Q: The target is an actinomycete DNA-binding transcriptional regulator of the MarR family, possibly a single domain of it: MVLVNRTAVNDVAELADVLERTVSWLRRSAREAEWNTVALSVLDELDRGGPRRISVLTALERTSQPGMTGIVGRLESAGLVARSPDPTDGRAVLVSATRAGRAYVAERHAARAAFVADRITTLSDDDRRALLAATRALAALIESEGKPL

The starting design is an 80-residue minibinder: MDYDLVKKQLSNLYVLLVQKFGNTPDMQKIFKLVVYAAYPYDDDEEKREKQYKKVLKLALEEIAKGTSAKEIAAMVEKEL

Backbone model:
Amino acid sequence: MVLVNRTAVNDVAELADVLERTVSWLRRSAREAEWNTVALSVLDELDRGGPRRISVLTALERTSQPGMTGIVGRLESAGLVARSPDPTDGRAVLVSATRAGRAYVAERHAARAAFVADRITTLSDDDRRALLAATRALAALIESEGKPL
Amino acid sequence: MDYDLVKKQLSNLYVLLVQKFGNTPDMQKIFKLVVYAAYPYDDDEEKREKQYKKVLKLALEEIAKGTSAKEIAAMVEKEL
């Protein structure tokens, strides 16, 4: 690979550092004080992927089943998720995002977009263009997540 | 209804609303009404999609015309 020289290795290390700091920065800007990261991830998964059994959510979030049951209970008490019987197995229970839960996810994404849009105005024209042009590459990088080094 | 697209459209709408009007009660009302159209209480998917597309288009057009946030909120509410 052409990127093995010292300059290219330094550039990749700096990118990794900046990406990690960008994630931290976005988290601080969000309204996550009300809900922890796992609860928000559960809502996103239910909104994107539809109803799930608690066992599936537990596996996806790599948490304990008692912990996931607690998170689902708190989300349900807030009206953001609901439990229902699994139509393919009457003994099983599905968790789904309610209309309020789906609206919450949409509003959270909108607020994050507005925050980013505001912060982009502080950049030079060149930096703004370069950042926006990188969106496709970043999306492609994220989609390779299931292929560890 | 493609809800990944809906979320992108709602995010774009909100960015425009904030840029045009700032964070005011009237601006928030426009956004909440359009979000409600995307996620209404009833389960009529065809009616929901038609209603959402209608009010989203209305809000975007009126923003471009320079209509006030208060007037846009009233127009969107009337269409629901």

Where do the two meet?

A: On a helical surface of the target, made of Asp47 and a stretch from Arg99 to Ala117. The stretch is rich in alanines, with charged residues such as Arg99, Arg102 and Glu107 among them. The binder faces it mainly with its first two helices. Every structure and binding outcome here is a computed prediction, with nothing measured.

Q: The first candidate is Gln51→Val, in the binder's third helix, where glutamine makes no steady target contact. How would you characterise the outcome?

A: Predicted binding is essentially unchanged. Valine makes no steady contact either, which probably explains the indifference. The starting design stays.

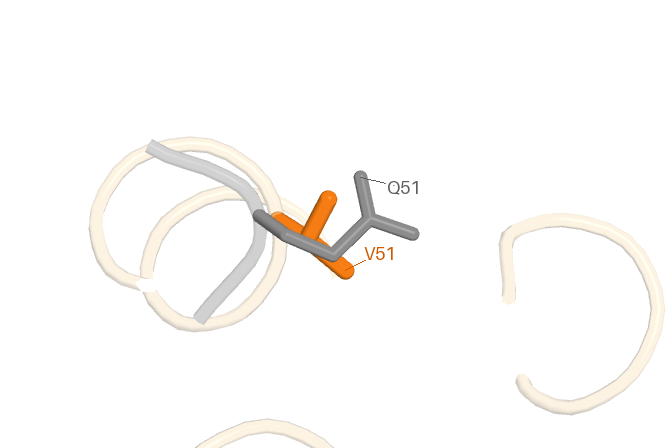
Gln51→Val, with no target residue near enough to draw; close-ups show the old side chain in gray, the new in orange and target residues in blue. Dashes in these pictures mark polar contacts in a single prediction; a bond that most other predictions lack is treated as absent in the text.

Q: Tyr3, in the binder's first helix, rests against the target's Arg102. What does Tyr3→Asn do to affinity?

A: It raises the predicted affinity. Asparagine gives up the Arg102 contact and hydrogen-bonds to the target's Asp47. Its short amide can donate to a carboxylate, and that pairing seems to be worth more than the ring's packing. This becomes the best design so far.

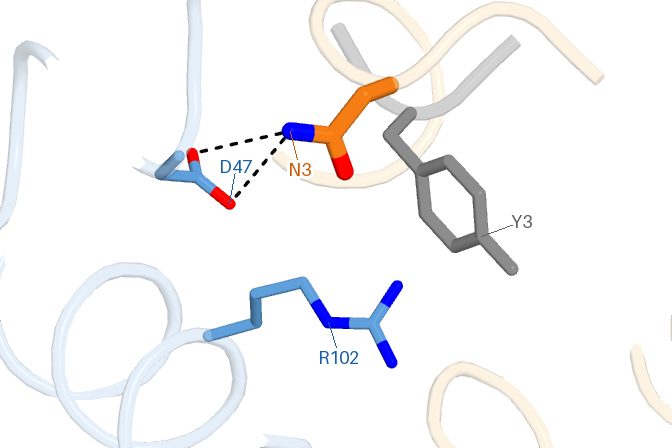
Tyr3→Asn, with the target's Asp47 and Arg102.

Q: In that design, Pro40 at the end of the binder's second helix only grazes the target's Arg99. Does Pro40→Phe help or hurt?

A: It is predicted to help. Phenylalanine lies against the target's Arg99, Ala100 and Ala103. The binder's Tyr39 and Asp42 also gain backbone hydrogen bonds to Arg99, while its Val35 loses contact with Ala103. The broad ring probably covers nonpolar surface that proline cannot reach, and removing proline may let the nearby backbone settle. The best design so far now carries Tyr3→Asn/Pro40→Phe.

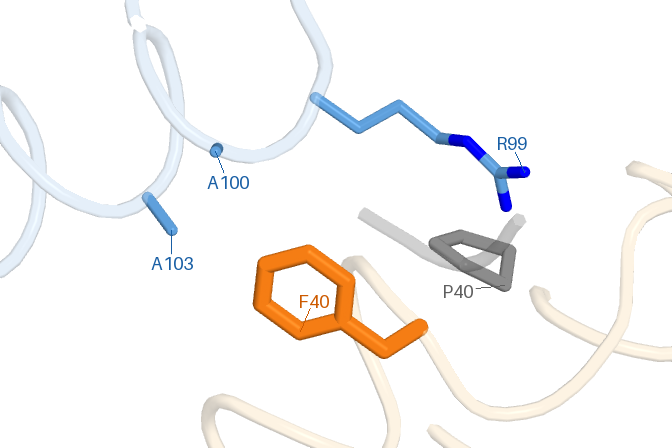
Pro40→Phe, with the target's Arg99, Ala100 and Ala103.

Q: Leu10, in the binder's first helix, lightly touches the target's Ala106 and Ala110. How does Leu10→Met compare with the best design so far?

A: It matches it closely in predicted affinity. Methionine just brushes Ala110, and the binder's Ser11 stops packing against that alanine. One nonpolar side chain apparently stands in for another of similar size. Leucine is kept.

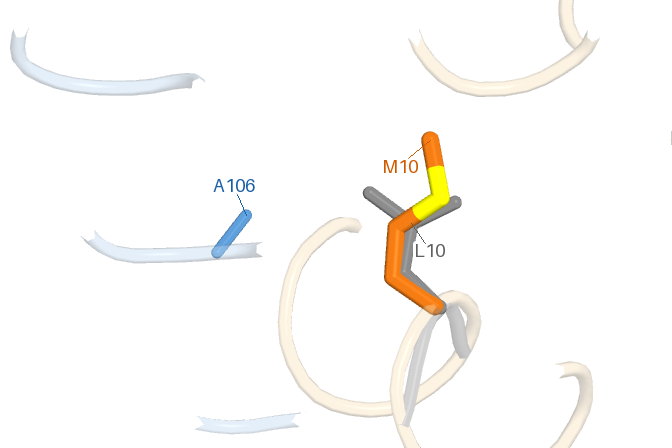
Leu10→Met, with the target's Ala106.

Q: Gln19, further along that helix, skims the target's Ala117. Does Gln19→Asn do anything to binding at all?

A: Not really, the prediction is neutral. The shorter amide has no steady target contact, suggesting that the original touch contributes little. Glutamine stays.

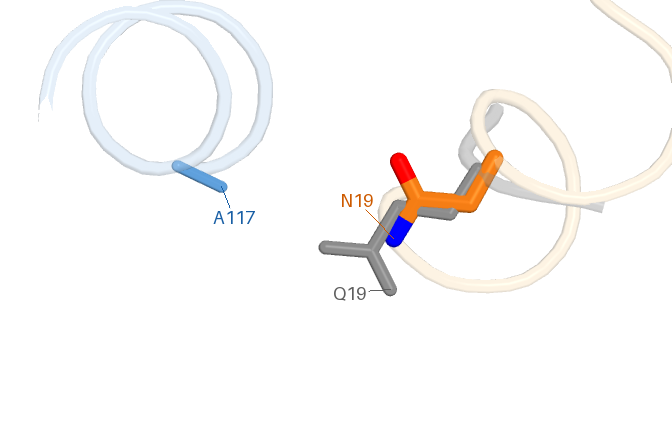
Gln19→Asn, with the target's Ala117.

Q: Lys32, in the binder's second helix, lies against the target's Glu107 and forms a salt bridge with it. What is the outcome of Lys32→Tyr?

A: Predicted binding is severely impaired, so lysine stays. Tyrosine still packs against Glu107, but the salt bridge is gone, as is a hydrogen bond from the binder's Ser11 to the backbone of the target's Ala110. The likely lesson is that this glutamate needs a positive partner as well as cover.

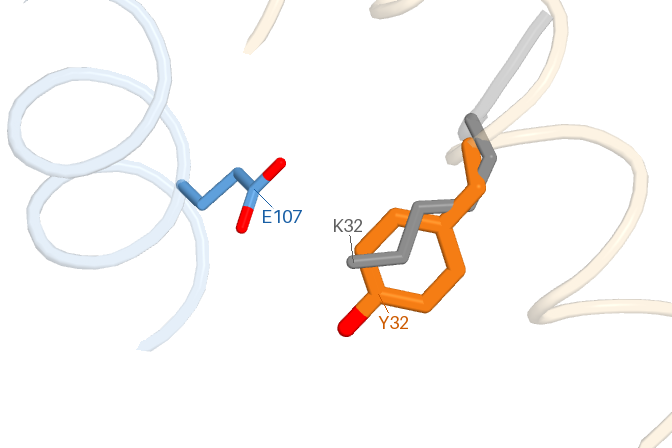
Lys32→Tyr, with the target's Glu107.

Q: Val15, in the binder's first helix, sits against the target's Ala113 and Ala117. What does Val15→Ile do to affinity?

A: It leaves the predicted affinity about where it is. Isoleucine keeps both contacts and adds the target's Ala114, while the binder's Ser11 loses its hydrogen bond to Ala110. The changes may offset each other, or both may be minor. Valine is retained.

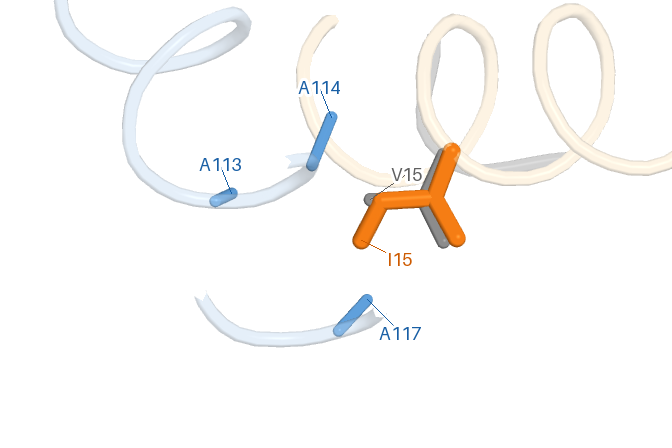
Val15→Ile, with the target's Ala113, Ala114 and Ala117.

Q: Back at the binder's Leu10, with its faint contacts to the target's Ala106 and Ala110, does Leu10→Pro help or hurt?

A: It hurts badly in the prediction, and the binder can no longer be placed on the target with confidence. Proline lacks the backbone hydrogen that a helix needs, so it plausibly distorts the first helix, which carries several contact residues. It is not adopted.

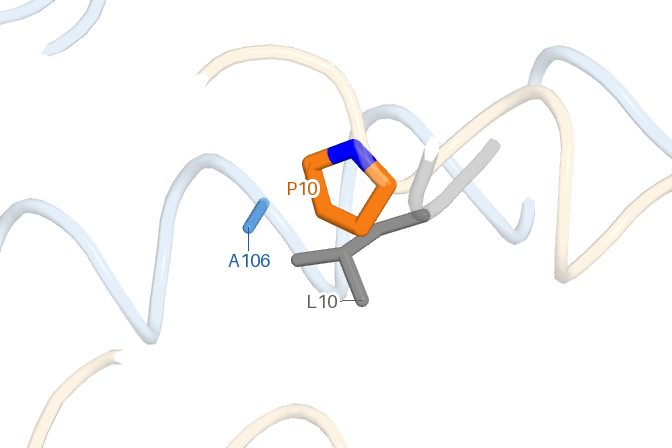
Leu10→Pro, with the target's Ala106.

Q: Tyr14, in the binder's first helix, spreads over the target's Ala110, Ala111 and Ala114. How does the Tyr14→Trp candidate compare?

A: It falls short of the best design so far in predicted affinity. Of the three alanines, tryptophan keeps only Ala110. The larger ring system probably cannot lie as snugly on this shallow patch, so extra bulk brings less contact. Tyrosine stays.

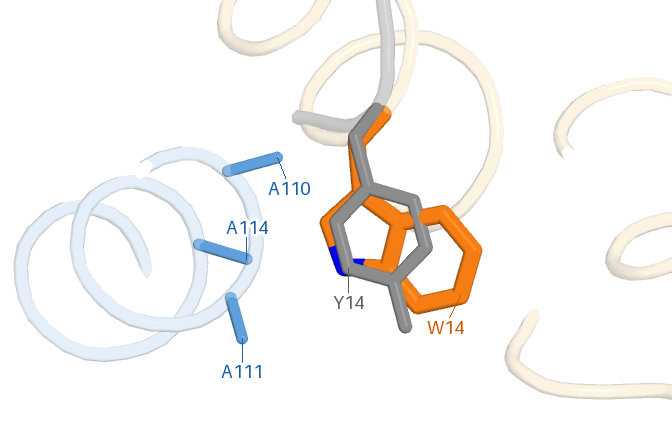
Tyr14→Trp, with the target's Ala110, Ala111 and Ala114.

Q: Does Leu10→Lys, again replacing the binder leucine that brushes the target's Ala106 and Ala110, do anything to binding?

A: Yes, it greatly weakens predicted binding, and no reliable bound arrangement emerges. Leucine's slight target contacts do not explain so large a loss. Since methionine is tolerated while lysine and proline are not, the position seems to need a nonpolar, helix-friendly residue, perhaps to support the binder's own fold. Leucine remains.

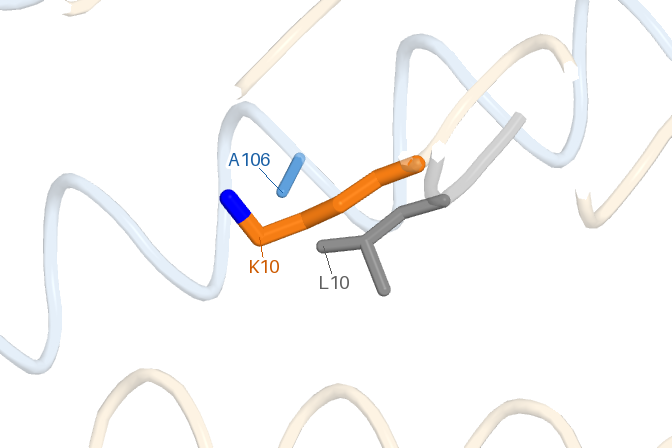
Leu10→Lys, with the target's Ala106.

Q: Met75, in the binder's fourth helix, has no lasting contact with the target. How would you describe the outcome of Met75→Leu?

A: Binding is computed to be about the same. Leucine also stays clear of the target, and the two side chains are alike in size and greasiness. The replacement is not carried forward.

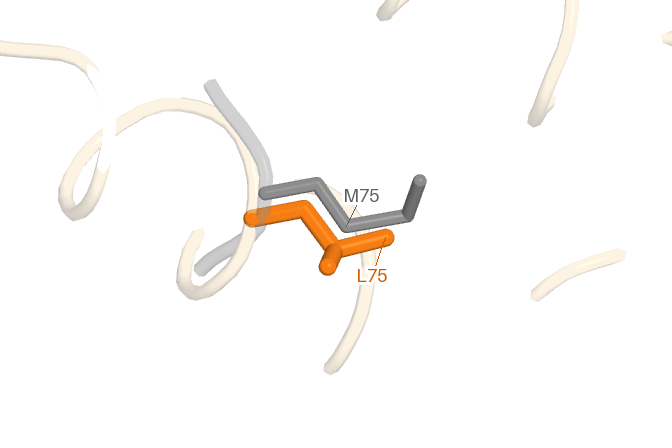
Met75→Leu, with no target residue near enough to draw.

Q: Ala37 is in the binder's second helix but makes no steady target contact. What does Ala37→Val do to affinity?

A: It leaves the expected affinity alone. Valine does not engage the target either, and the helix apparently accommodates its extra bulk. Alanine is kept.

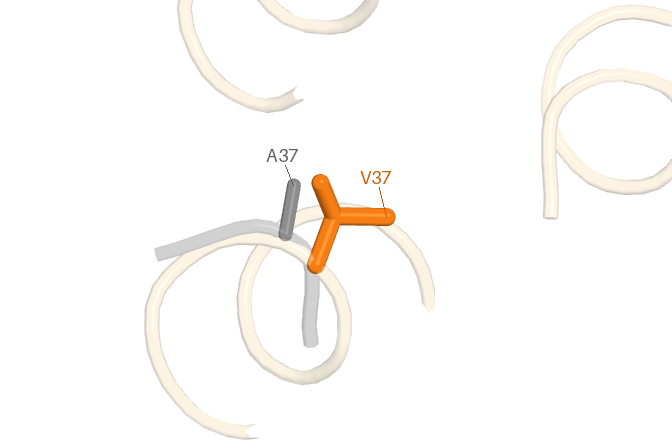
Ala37→Val, with no target residue near enough to draw.

Q: Val35, in the same helix, presses against the target's Glu107. Does Val35→Ile help or hurt?

A: Neither, according to the prediction. Isoleucine packs against the same glutamate, and its extra carbon finds no new partner. Either branched side chain seems adequate, and valine stays.

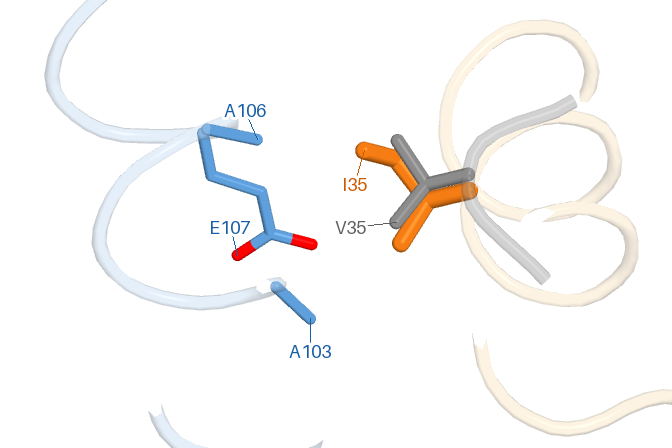
Val35→Ile, with the target's Ala103, Ala106 and Glu107.

Q: Lys7, in the binder's first helix, packs against the target's Asp47, Ala106 and His109, and forms a salt bridge with Asp47. How does Lys7→Tyr compare with the best design so far?

A: Its predicted affinity is lower. Tyrosine contacts the target's Asp47, Val105 and Ala106, and hydrogen-bonds to both Asp47 and the backbone of Arg102. The salt bridge and the His109 contact are lost, however, and neutral hydrogen bonds apparently cannot make up for them. Lysine is retained.

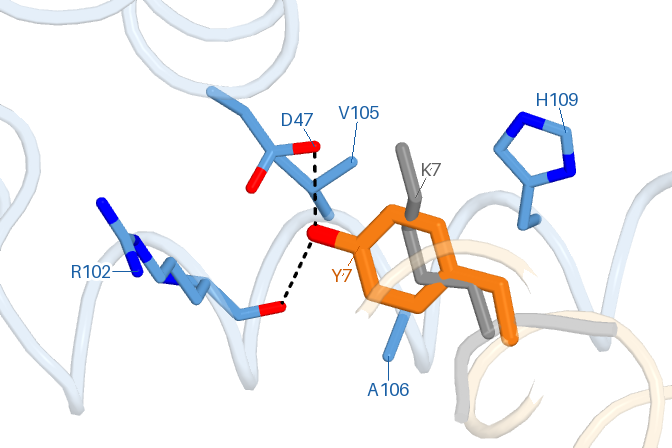
Lys7→Tyr, with the target's Asp47, Arg102, Val105, Ala106 and His109.

Q: Phe31, in the binder's second helix, rests on the target's Glu107 and Ala110. Does Phe31→Ile make any difference to binding?

A: Yes, it weakens predicted binding sharply. Isoleucine hardly reaches Glu107 and misses Ala110. The binder's Val35 also loses Glu107 and its Ser11 loses the hydrogen bond to Ala110, although its Val18 gains contact with the target's Ala114. The ring probably fills a space that the shorter side chain cannot, helping to hold its neighbours in position. Phenylalanine stays.

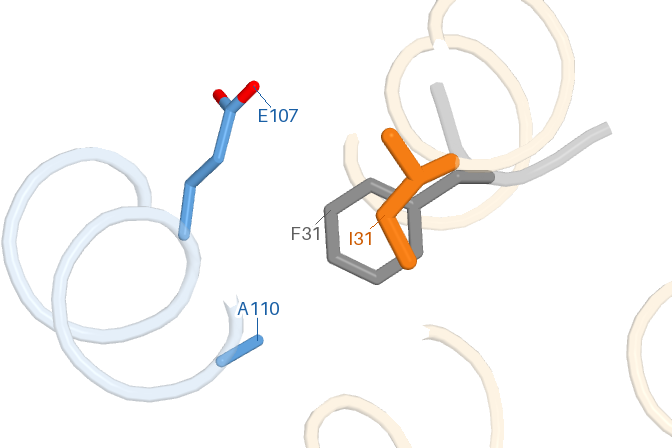
Phe31→Ile, with the target's Glu107 and Ala110.

Q: What is the outcome of Lys7→Phe, at the binder lysine that pairs with the target's Asp47 and touches Ala106 and His109?

A: Predicted binding is heavily impaired. Phenylalanine packs against the target's Asp47, Val105 and Ala106, as tyrosine does, but offers the aspartate neither a charge nor a hydrogen bond. The binder's Ser11 also loses both its packing and its hydrogen bond with Ala110. The order of lysine, then tyrosine, then phenylalanine suggests that Asp47 is best met by a positive charge and worst by a bare ring. Lysine stays.

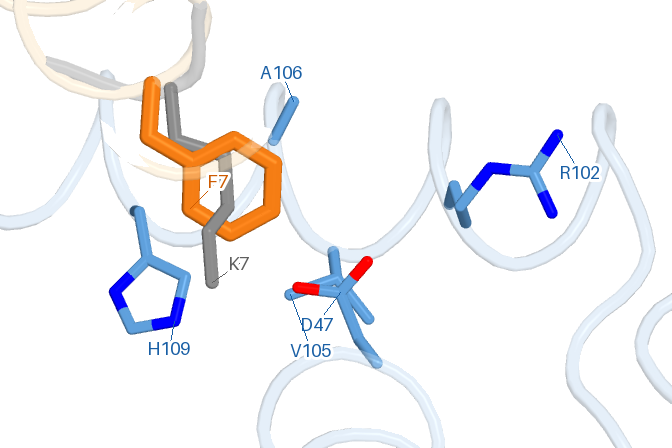
Lys7→Phe, with the target's Asp47, Arg102, Val105, Ala106 and His109.

Q: Ser11, in the binder's first helix, nestles against the target's Ala110 and hydrogen-bonds to its backbone. What does Ser11→Leu do to affinity?

A: It reduces the predicted affinity, so serine is kept. Leucine packs against the target's Ala110 and Ala113 but cannot make the hydrogen bond, and the binder's Val15 loses contact with Ala117. That bond also disappears with the neutral Val15→Ile, so its loss may not be the whole reason. Leucine's bulk may hold the helices apart.

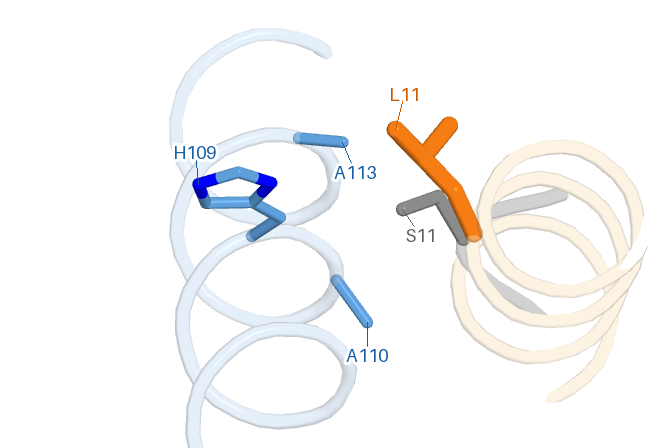
Ser11→Leu, with the target's His109, Ala110 and Ala113.

Q: Which design is best overall?

A: The one carrying Tyr3→Asn/Pro40→Phe, which has a confidently modelled interface and far better predicted binding than the start: MDNDLVKKQLSNLYVLLVQKFGNTPDMQKIFKLVVYAAYFYDDDEEKREKQYKKVLKLALEEIAKGTSAKEIAAMVEKEL

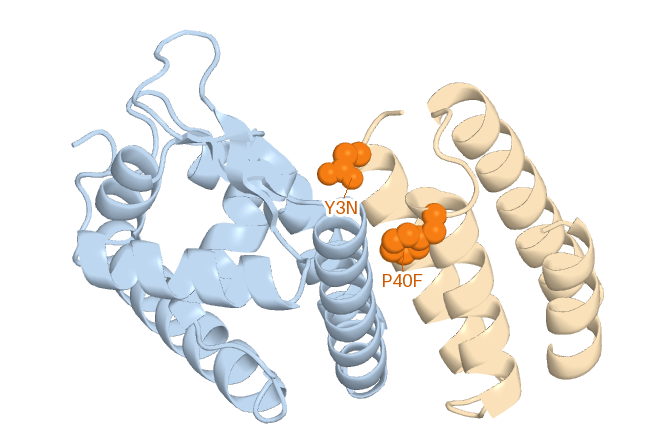
The whole final complex, with the target in pale blue, the binder in pale orange and the side chains that differ from the start as orange spheres.

Q: What does this target want from a binder?

A: The predictions favor charged or polar partners for its two acidic residues. The target's Asp47 takes a salt bridge from the binder's Lys7 and hydrogen bonds from Asn3, while the target's Glu107 pairs with Lys32.

Over the target's alanines, they favor side chains that fit closely. On the binder, that means aromatic rings at Tyr14, Phe31 and Phe40, a small serine at position 11, and valine or isoleucine at 15 and 35. Position 10 does best with leucine or methionine despite its slight contact.

The binder's Tyr39 also packs against the target's Arg102, Ala103 and Ala106. The target's Arg99 receives backbone hydrogen bonds from Tyr39 and Asp42 and a salt bridge from Asp43, though the binder's Arg48 puts a like charge close by. No candidate replaces these four binder residues, so their individual worth is unknown.

The predictions argue against aromatic rings in place of Lys7 or Lys32, proline or lysine at position 10, more bulk at 11 or 14, and giving up the ring at 31. The replacements at 19, 37, 51 and 75, which have little or no target contact, bring no predicted gain.